# Mutating a nanobody against a STAS/SEC14 domain-containing protein

The target is a STAS/SEC14 domain-containing protein from Alteromonadales.

Target sequence: MKQHGSYQLELRDRTIIVRFTAAWNRETAESMCRDFLELAQTLAAKPWACLVDLRDWGLGGPEVMEPIFEVNHWCAANNQQFEAVVCSKQLQQFFIQQLHTALPNTESRFFETEAEALDWLNDKGFC

Starting nanobody, numbered sequentially along the chain: QVQLVESGGGLVQPRGSLRLSCAASGFTSSILWVSWYRQAPGKEREMVSTIFFVLDMTNYSDSVKGRFTISRDNAKNTVYLHMNSLKPEDTAVYYCNAWDGGESPWGQGTQVTVSS

Predicted starting complex, target first:
């Protein structure tokens, strides 16, 4: 099945910034996970952080969760310390909270704006 | 709860090869991924390679890419790290770790020493 929806990834020092766009299917989630892991493996030896921008994200079905869940468990075991989530809808927040059960040692926080999320990460020593 | 035992380390000459084994016991089918890590004296533990069971992919640190291969044998509940073209810089204690509904405990590891 073709990918539906899209994402952008950026690495700023030791922070991965990922932006989700439109509604996702499993193929898009898997593609994002593969690209994310290519960046995250370069950071795994020392503390790092992530910013996830969901403002333009249209969600996905439950099949989107499984690959992201696998990656989140790996990230938690490989030094992800912080995750800032920028979202504008409660359903986006609820979806991501389910995935955060895989990040028990990562401090996660939700923000309405990217500026607030970046300020929080900056206070923690990241981008 | 899954338990992992590393084996297969030893002393090898530069450009030699070794195969490390990560044998799993006590688990029934829920492992998501298995990773190899290594720690050299005075250095932090670093990820070497991961095999992801859901994504059906493998990943490698830049320092070992092209030289090491991770694989699995489901019949033996074992993950292997095939190490080729070994360098003195690969000298370390190698550990495996997994996710199986909970993070697996760290074992004693297996020492790999590449002579200079």
């Amino acid at each position: 099945m073709k990918q539906h929806g899209s994402y952008q990834l950026e690495l700023r020092d030791r922070t991965i910034i990922v932006r989700f766009t439109a509604a996702w299917n499993r193929e898009t989630a898997e593609s994002m996970c593969r690209d994310f892991l290519e960046l995250a493996q370069t950071l795994a030896a020392k503390p790092w952080a992530c910013l996830v921008d969901l403002r333009d994200w249209g969600l996905g079905g439950p099949e989107v969760m499984e690959p992201i869940f696998e990656v989140n468990h790996w990230c938690a075991a490989n030094n992800q310390q912080f995750e800032a989530v920028v979202c504008s809808k409660q359903l986006q927040q609820f979806f991501i909270q389910q995935l955060h059960t895989a990040l028990p040692n990562t401090e996660s926080r939700f923000f309405e704006t990217e500026a607030e999320a970046l300020d929080w990460l900056n206070d923690k020593g990241f981008c | 709860q899954v338990q992992l035992v590393e084996s297969g380390g030893g002393l090898v000459q530069p450009r030699g090869s070794l195969r490390l084994s990560c044998a799993a016991s006590g688990f029934t089918s829920s492992i998501l991924w298995v990773s190899w890590y290594r720690q050299a004296p005075g250095k932090e533990r670093e990820m070497v390679s991961t095999i992801f069971f859901v994504l059906d992919m493998t990943n490698y640190s830049d320092s070992v890419k092209g030289r090491f291969t991770i694989s699995r044998d489901n019949a033996k509940n074992t993950v292997y790290l095939h190490m080729n073209s070994l360098k003195p810089e690969d000298t370390a204690v190698y550990y495996c770790n997994a996710w199986d509904g909970g993070e697996s405990p760290w074992g004693q590891g297996t020492q790999v020493t590449v002579s200079s």

All structures and binding outcomes here are computed predictions, with no experimental measurements behind them.

## Trial 1: T28I

With the starting nanobody as the template, T28I in CDR1 leaves predicted affinity essentially unchanged. Neither threonine nor the more hydrophobic isoleucine makes lasting contact with the target, so there is probably little to gain or lose. The template keeps T28.

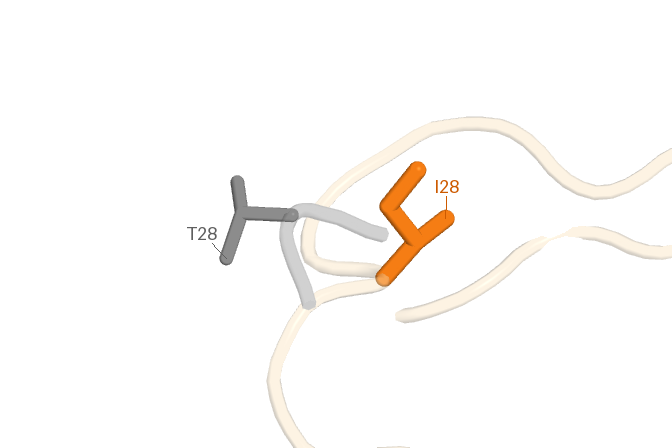
T28I, with the old side chain gray and the new one orange; target residues, blue in close-ups, are too distant to appear here. Each close-up shows one of several predicted models, with close polar atoms joined by dashes; the discussion ignores those that don't recur across predictions.

## Trial 2: N59Q

Predicted affinity decreases sharply with N59Q in CDR2. Asparagine hydrogen-bonds to target Q41, whereas the mutant cannot be placed reliably on the target. Glutamine retains the amide but adds a methylene, which suggests that the extra length fits poorly. The mutation is discarded.

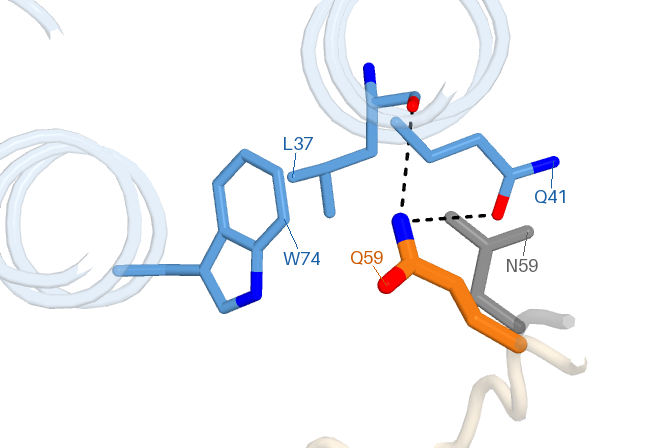
N59Q beside target L37, Q41 and W74.

## Trial 3: F52V

The CDR2 mutation F52V greatly decreases predicted affinity. The template's phenylalanine lies against target L37, E70 and W74; with valine, no dependable binding mode emerges. A short, branched side chain probably cannot span these residues. F52 stays.

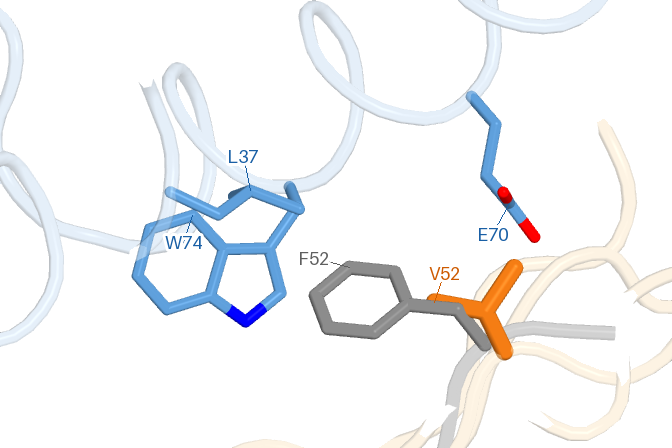
F52V laid onto the template's pose, with target L37, E70 and W74.

## Trial 4: F52W

F52W also brings a large decrease in predicted affinity and is dropped. Tryptophan is aromatic, yet the modelled complex becomes uncertain. Its double ring may be too bulky for the space among target L37, E70 and W74.

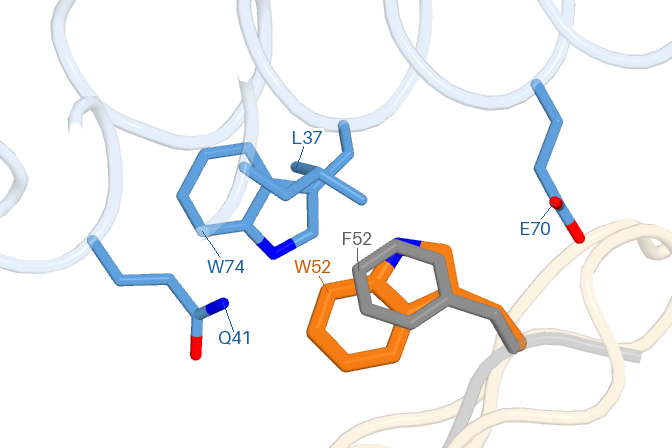
F52W among target L37, Q41, E70 and W74.

## Trial 5: F52L

With F52L, predicted affinity again decreases steeply, so the template stands. The mutant has no trustworthy placement to inspect. Hydrophobicity alone seems insufficient: leucine lacks the flat face that phenylalanine offers to target L37 and W74.

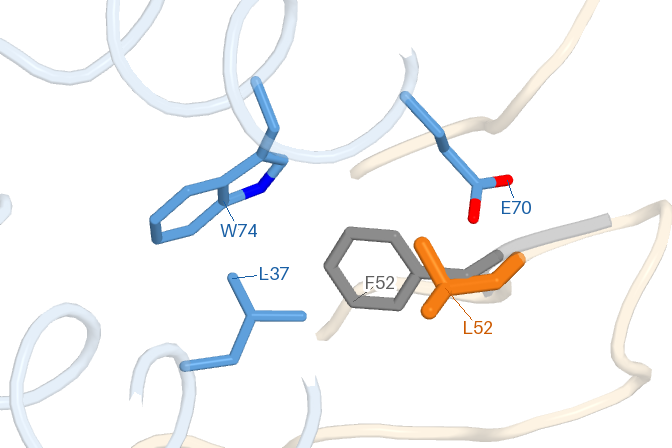
F52L superimposed on the template's pose, near target L37, E70 and W74.

## Trial 6: S30N

S30N in CDR1 makes no appreciable difference to predicted affinity. Neither small polar residue engages the target consistently, which probably explains the tolerance. S30 is retained.

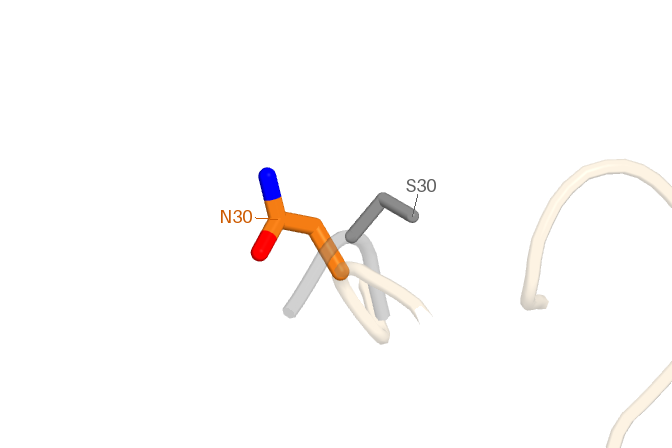
S30N, with no target residue near enough to draw.

## Trial 7: V54L

Predicted affinity decreases with V54L in CDR2. Valine rests against target E66, P67 and E70, and its backbone hydrogen-bonds to E70. Leucine still meets E66 and P67 but loses both interactions with E70, perhaps because its longer side chain displaces the loop. The template keeps V54.

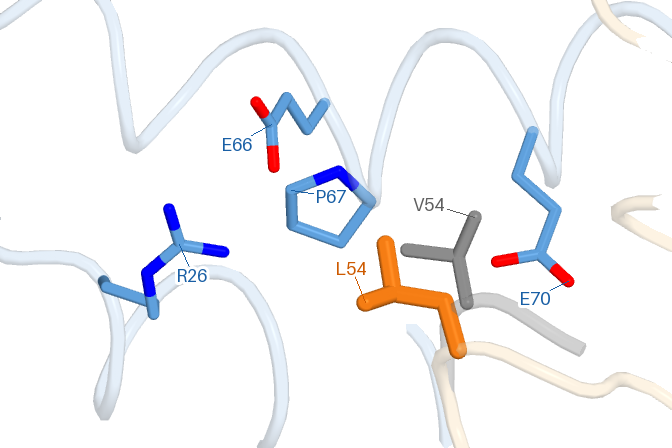
V54L with target R26, E66, P67 and E70.

## Trial 8: F52R

F52R causes a large decrease in predicted affinity and is set aside. The mutant's binding geometry is unresolved, but a flexible, charged side chain plausibly makes a poor replacement for a ring beside target L37 and W74, even with acidic E70 nearby.

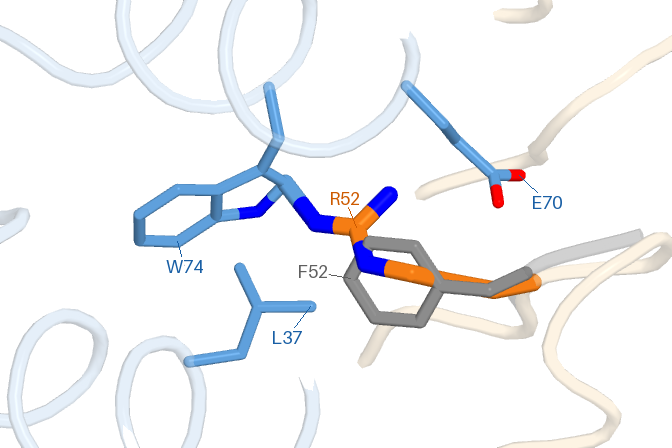
F52R beside target L37, E70 and W74.

## Trial 9: F52S

Predicted affinity decreases sharply for F52S, and no reliable complex is obtained. Small, polar serine would presumably leave target L37, E70 and W74 uncovered. Together, the substitutions suggest that this site needs phenylalanine's particular size and shape. F52 remains.

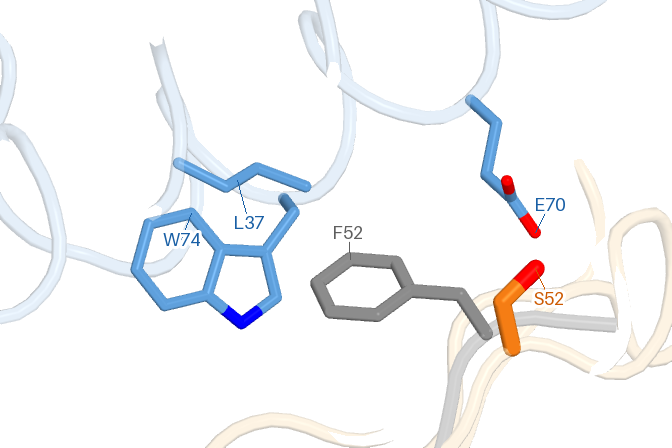
F52S placed on the template's pose, with target L37, E70 and W74.

## Trial 10: L55I

L55I in CDR2 holds predicted affinity about level. Leucine touches target E30 and C33, while isoleucine touches C33 and P67. Both keep backbone hydrogen bonds to target R34 and E70, so the exchange of side-chain contacts appears to be an even trade. The template is unchanged.

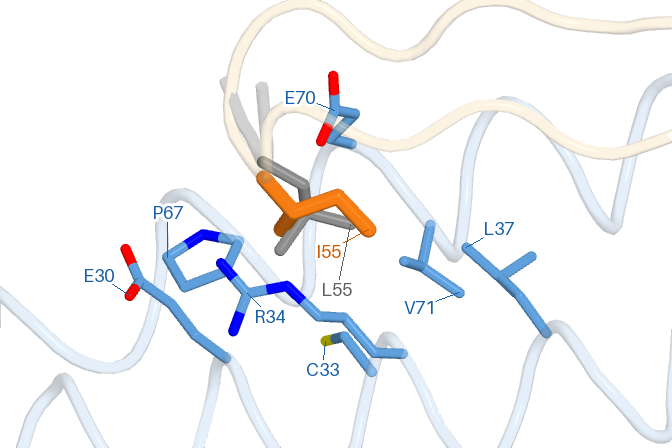
L55I among target residues including E30, C33, R34, P67 and E70.

## Trial 11: S35R

S35R in CDR1 strongly decreases predicted affinity and is rejected. Serine only grazes target W74, and the arginine mutant cannot be positioned with confidence. A long, charged side chain may crowd the interface here: a light contact need not mean there is room to spare.

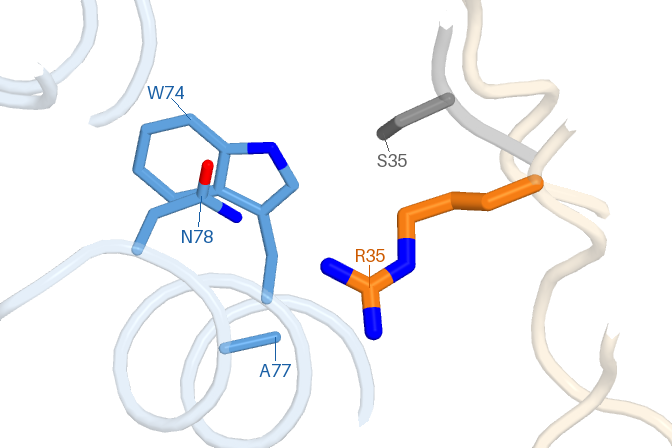
S35R near target W74, A77 and N78.

## Trial 12: L55V

Predicted affinity stays about the same with L55V. Valine exchanges leucine's contacts with target E30 and C33 for R34 and P67, and binder M57 gains a contact with target E38. The backbone hydrogen bonds to R34 and E70 again survive, suggesting that they matter more than the exact aliphatic side chain. L55 stays.

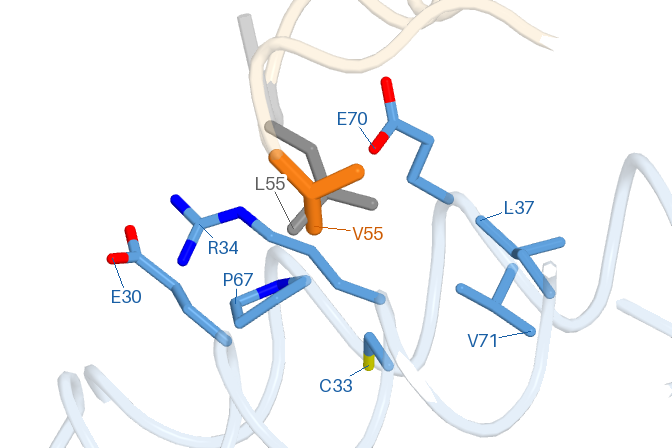
L55V with target residues including E30, C33, R34, P67 and E70.

## Trial 13: W33F

W33F in CDR1 greatly increases predicted affinity. Tryptophan sits against target H73, W74 and A77; phenylalanine keeps H73 and W74 but gives up A77. The contacts alone do not explain the gain, though a single ring may settle more comfortably against these aromatic neighbours. This mutant becomes the template.

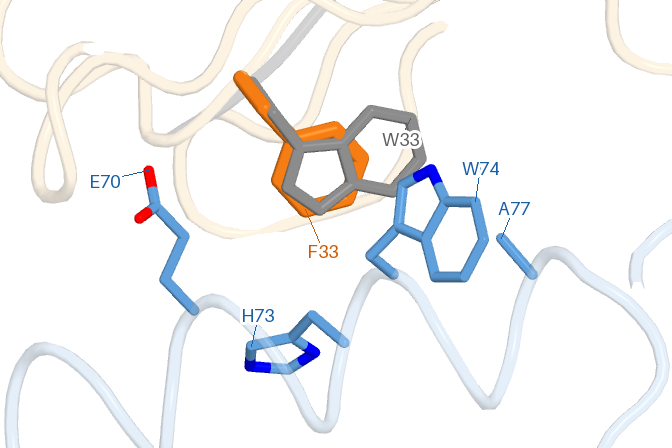
W33F beside target E70, H73, W74 and A77.

## Trial 14: L55F

On the new template, L55F produces a large decrease in predicted affinity. Phenylalanine keeps leucine's contacts with target E30, C33 and P67 and also leans on R34 and E70, but the backbone hydrogen bonds to those last residues disappear. Binder V54 also loses contact with target P67, as does binder N59 with target Q41. The ring probably pushes CDR2 out of position, so L55 is kept.

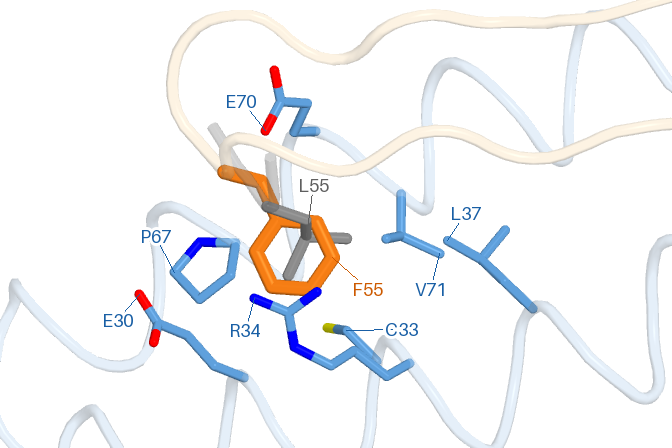
L55F amid target residues including E30, C33, R34, P67 and E70.

## Trial 15: N59V

Predicted affinity increases with N59V. In this template, asparagine touches target Q41 without its original hydrogen bond; valine meets both Q41 and W74. Elsewhere, binder M57 gains target E38, while binder V54 loses target P67. A compact hydrophobic group seems to suit the surface beside W74, consistent with the longer, polar glutamine faring poorly earlier. V59 joins F33 in the template.

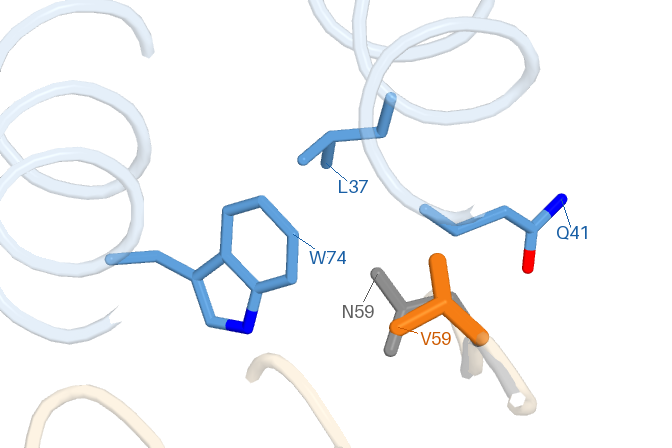
N59V with target L37, Q41 and W74.

## Trial 16: L32N

The CDR1 mutation L32N increases predicted affinity. Leucine only brushes target E70 and H73, whereas asparagine makes firmer contact with E70. A polar amide may be a better neighbour for this glutamate, although no hydrogen bond is evident. N32 is carried forward.

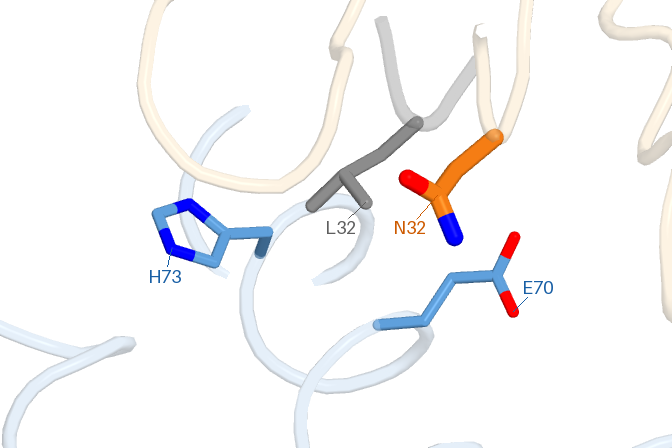
L32N next to target E70 and H73.

## Trial 17: F33Y

F33Y leaves predicted affinity much as it is. Phenylalanine now contacts target E70, H73 and W74; tyrosine keeps W74 and hydrogen-bonds to H73, but loses the close packing with E70 and H73. The new bond may simply offset that loss. The template retains F33.

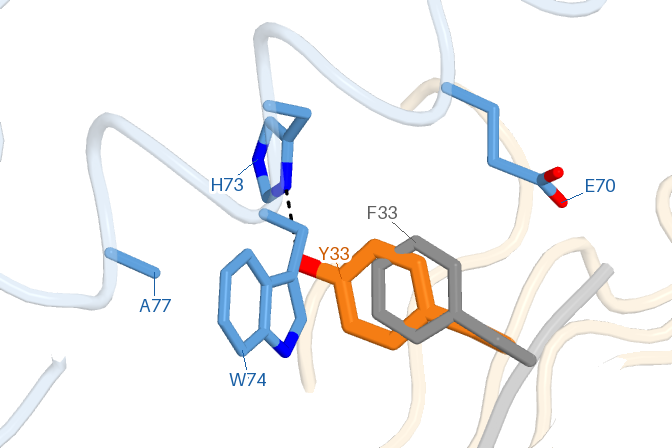
F33Y alongside target E70, H73, W74 and A77.

## The final design

The best design carries L32N, W33F and N59V. Its predicted affinity is far higher than that of the starting nanobody, and its interface is modelled with confidence.

Final sequence: QVQLVESGGGLVQPRGSLRLSCAASGFTSSINFVSWYRQAPGKEREMVSTIFFVLDMTVYSDSVKGRFTISRDNAKNTVYLHMNSLKPEDTAVYYCNAWDGGESPWGQGTQVTVSS

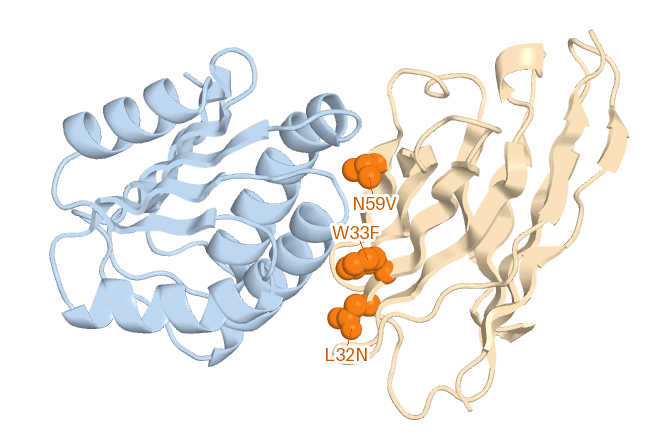
The final complex, with the target pale blue, the binder pale orange and the side chains that differ from the start as orange spheres.

## What this target wants from a binder

The predictions favor closely fitted side chains on a mostly helical site around target E70 and W74. Binder F52 bridges these residues and L37, and none of its tested replacements is tolerated. Position 33 does best with a single aromatic ring, phenylalanine or tyrosine, against target H73 and W74. Compact, hydrophobic valine is favored at 59, and polar asparagine at 32.

In CDR2, the predictions prefer valine to leucine at 54 and accept leucine, isoleucine or valine at 55, where the final design keeps a backbone hydrogen bond to target R34.

Untested positions complete the modelled interface. Binder T50, Y37 and the backbone of Y60 hydrogen-bond to target W74, N78 and Q41, respectively. Binder M47 meets target N78, M57 covers R34, L37 and E38, and W99 in CDR3 lies against F69, E70 and H73.

The predictions argue against replacing F52 and against added bulk such as arginine at 35, leucine at 54, phenylalanine at 55 or glutamine at 59. On this surface, they favor fit over size.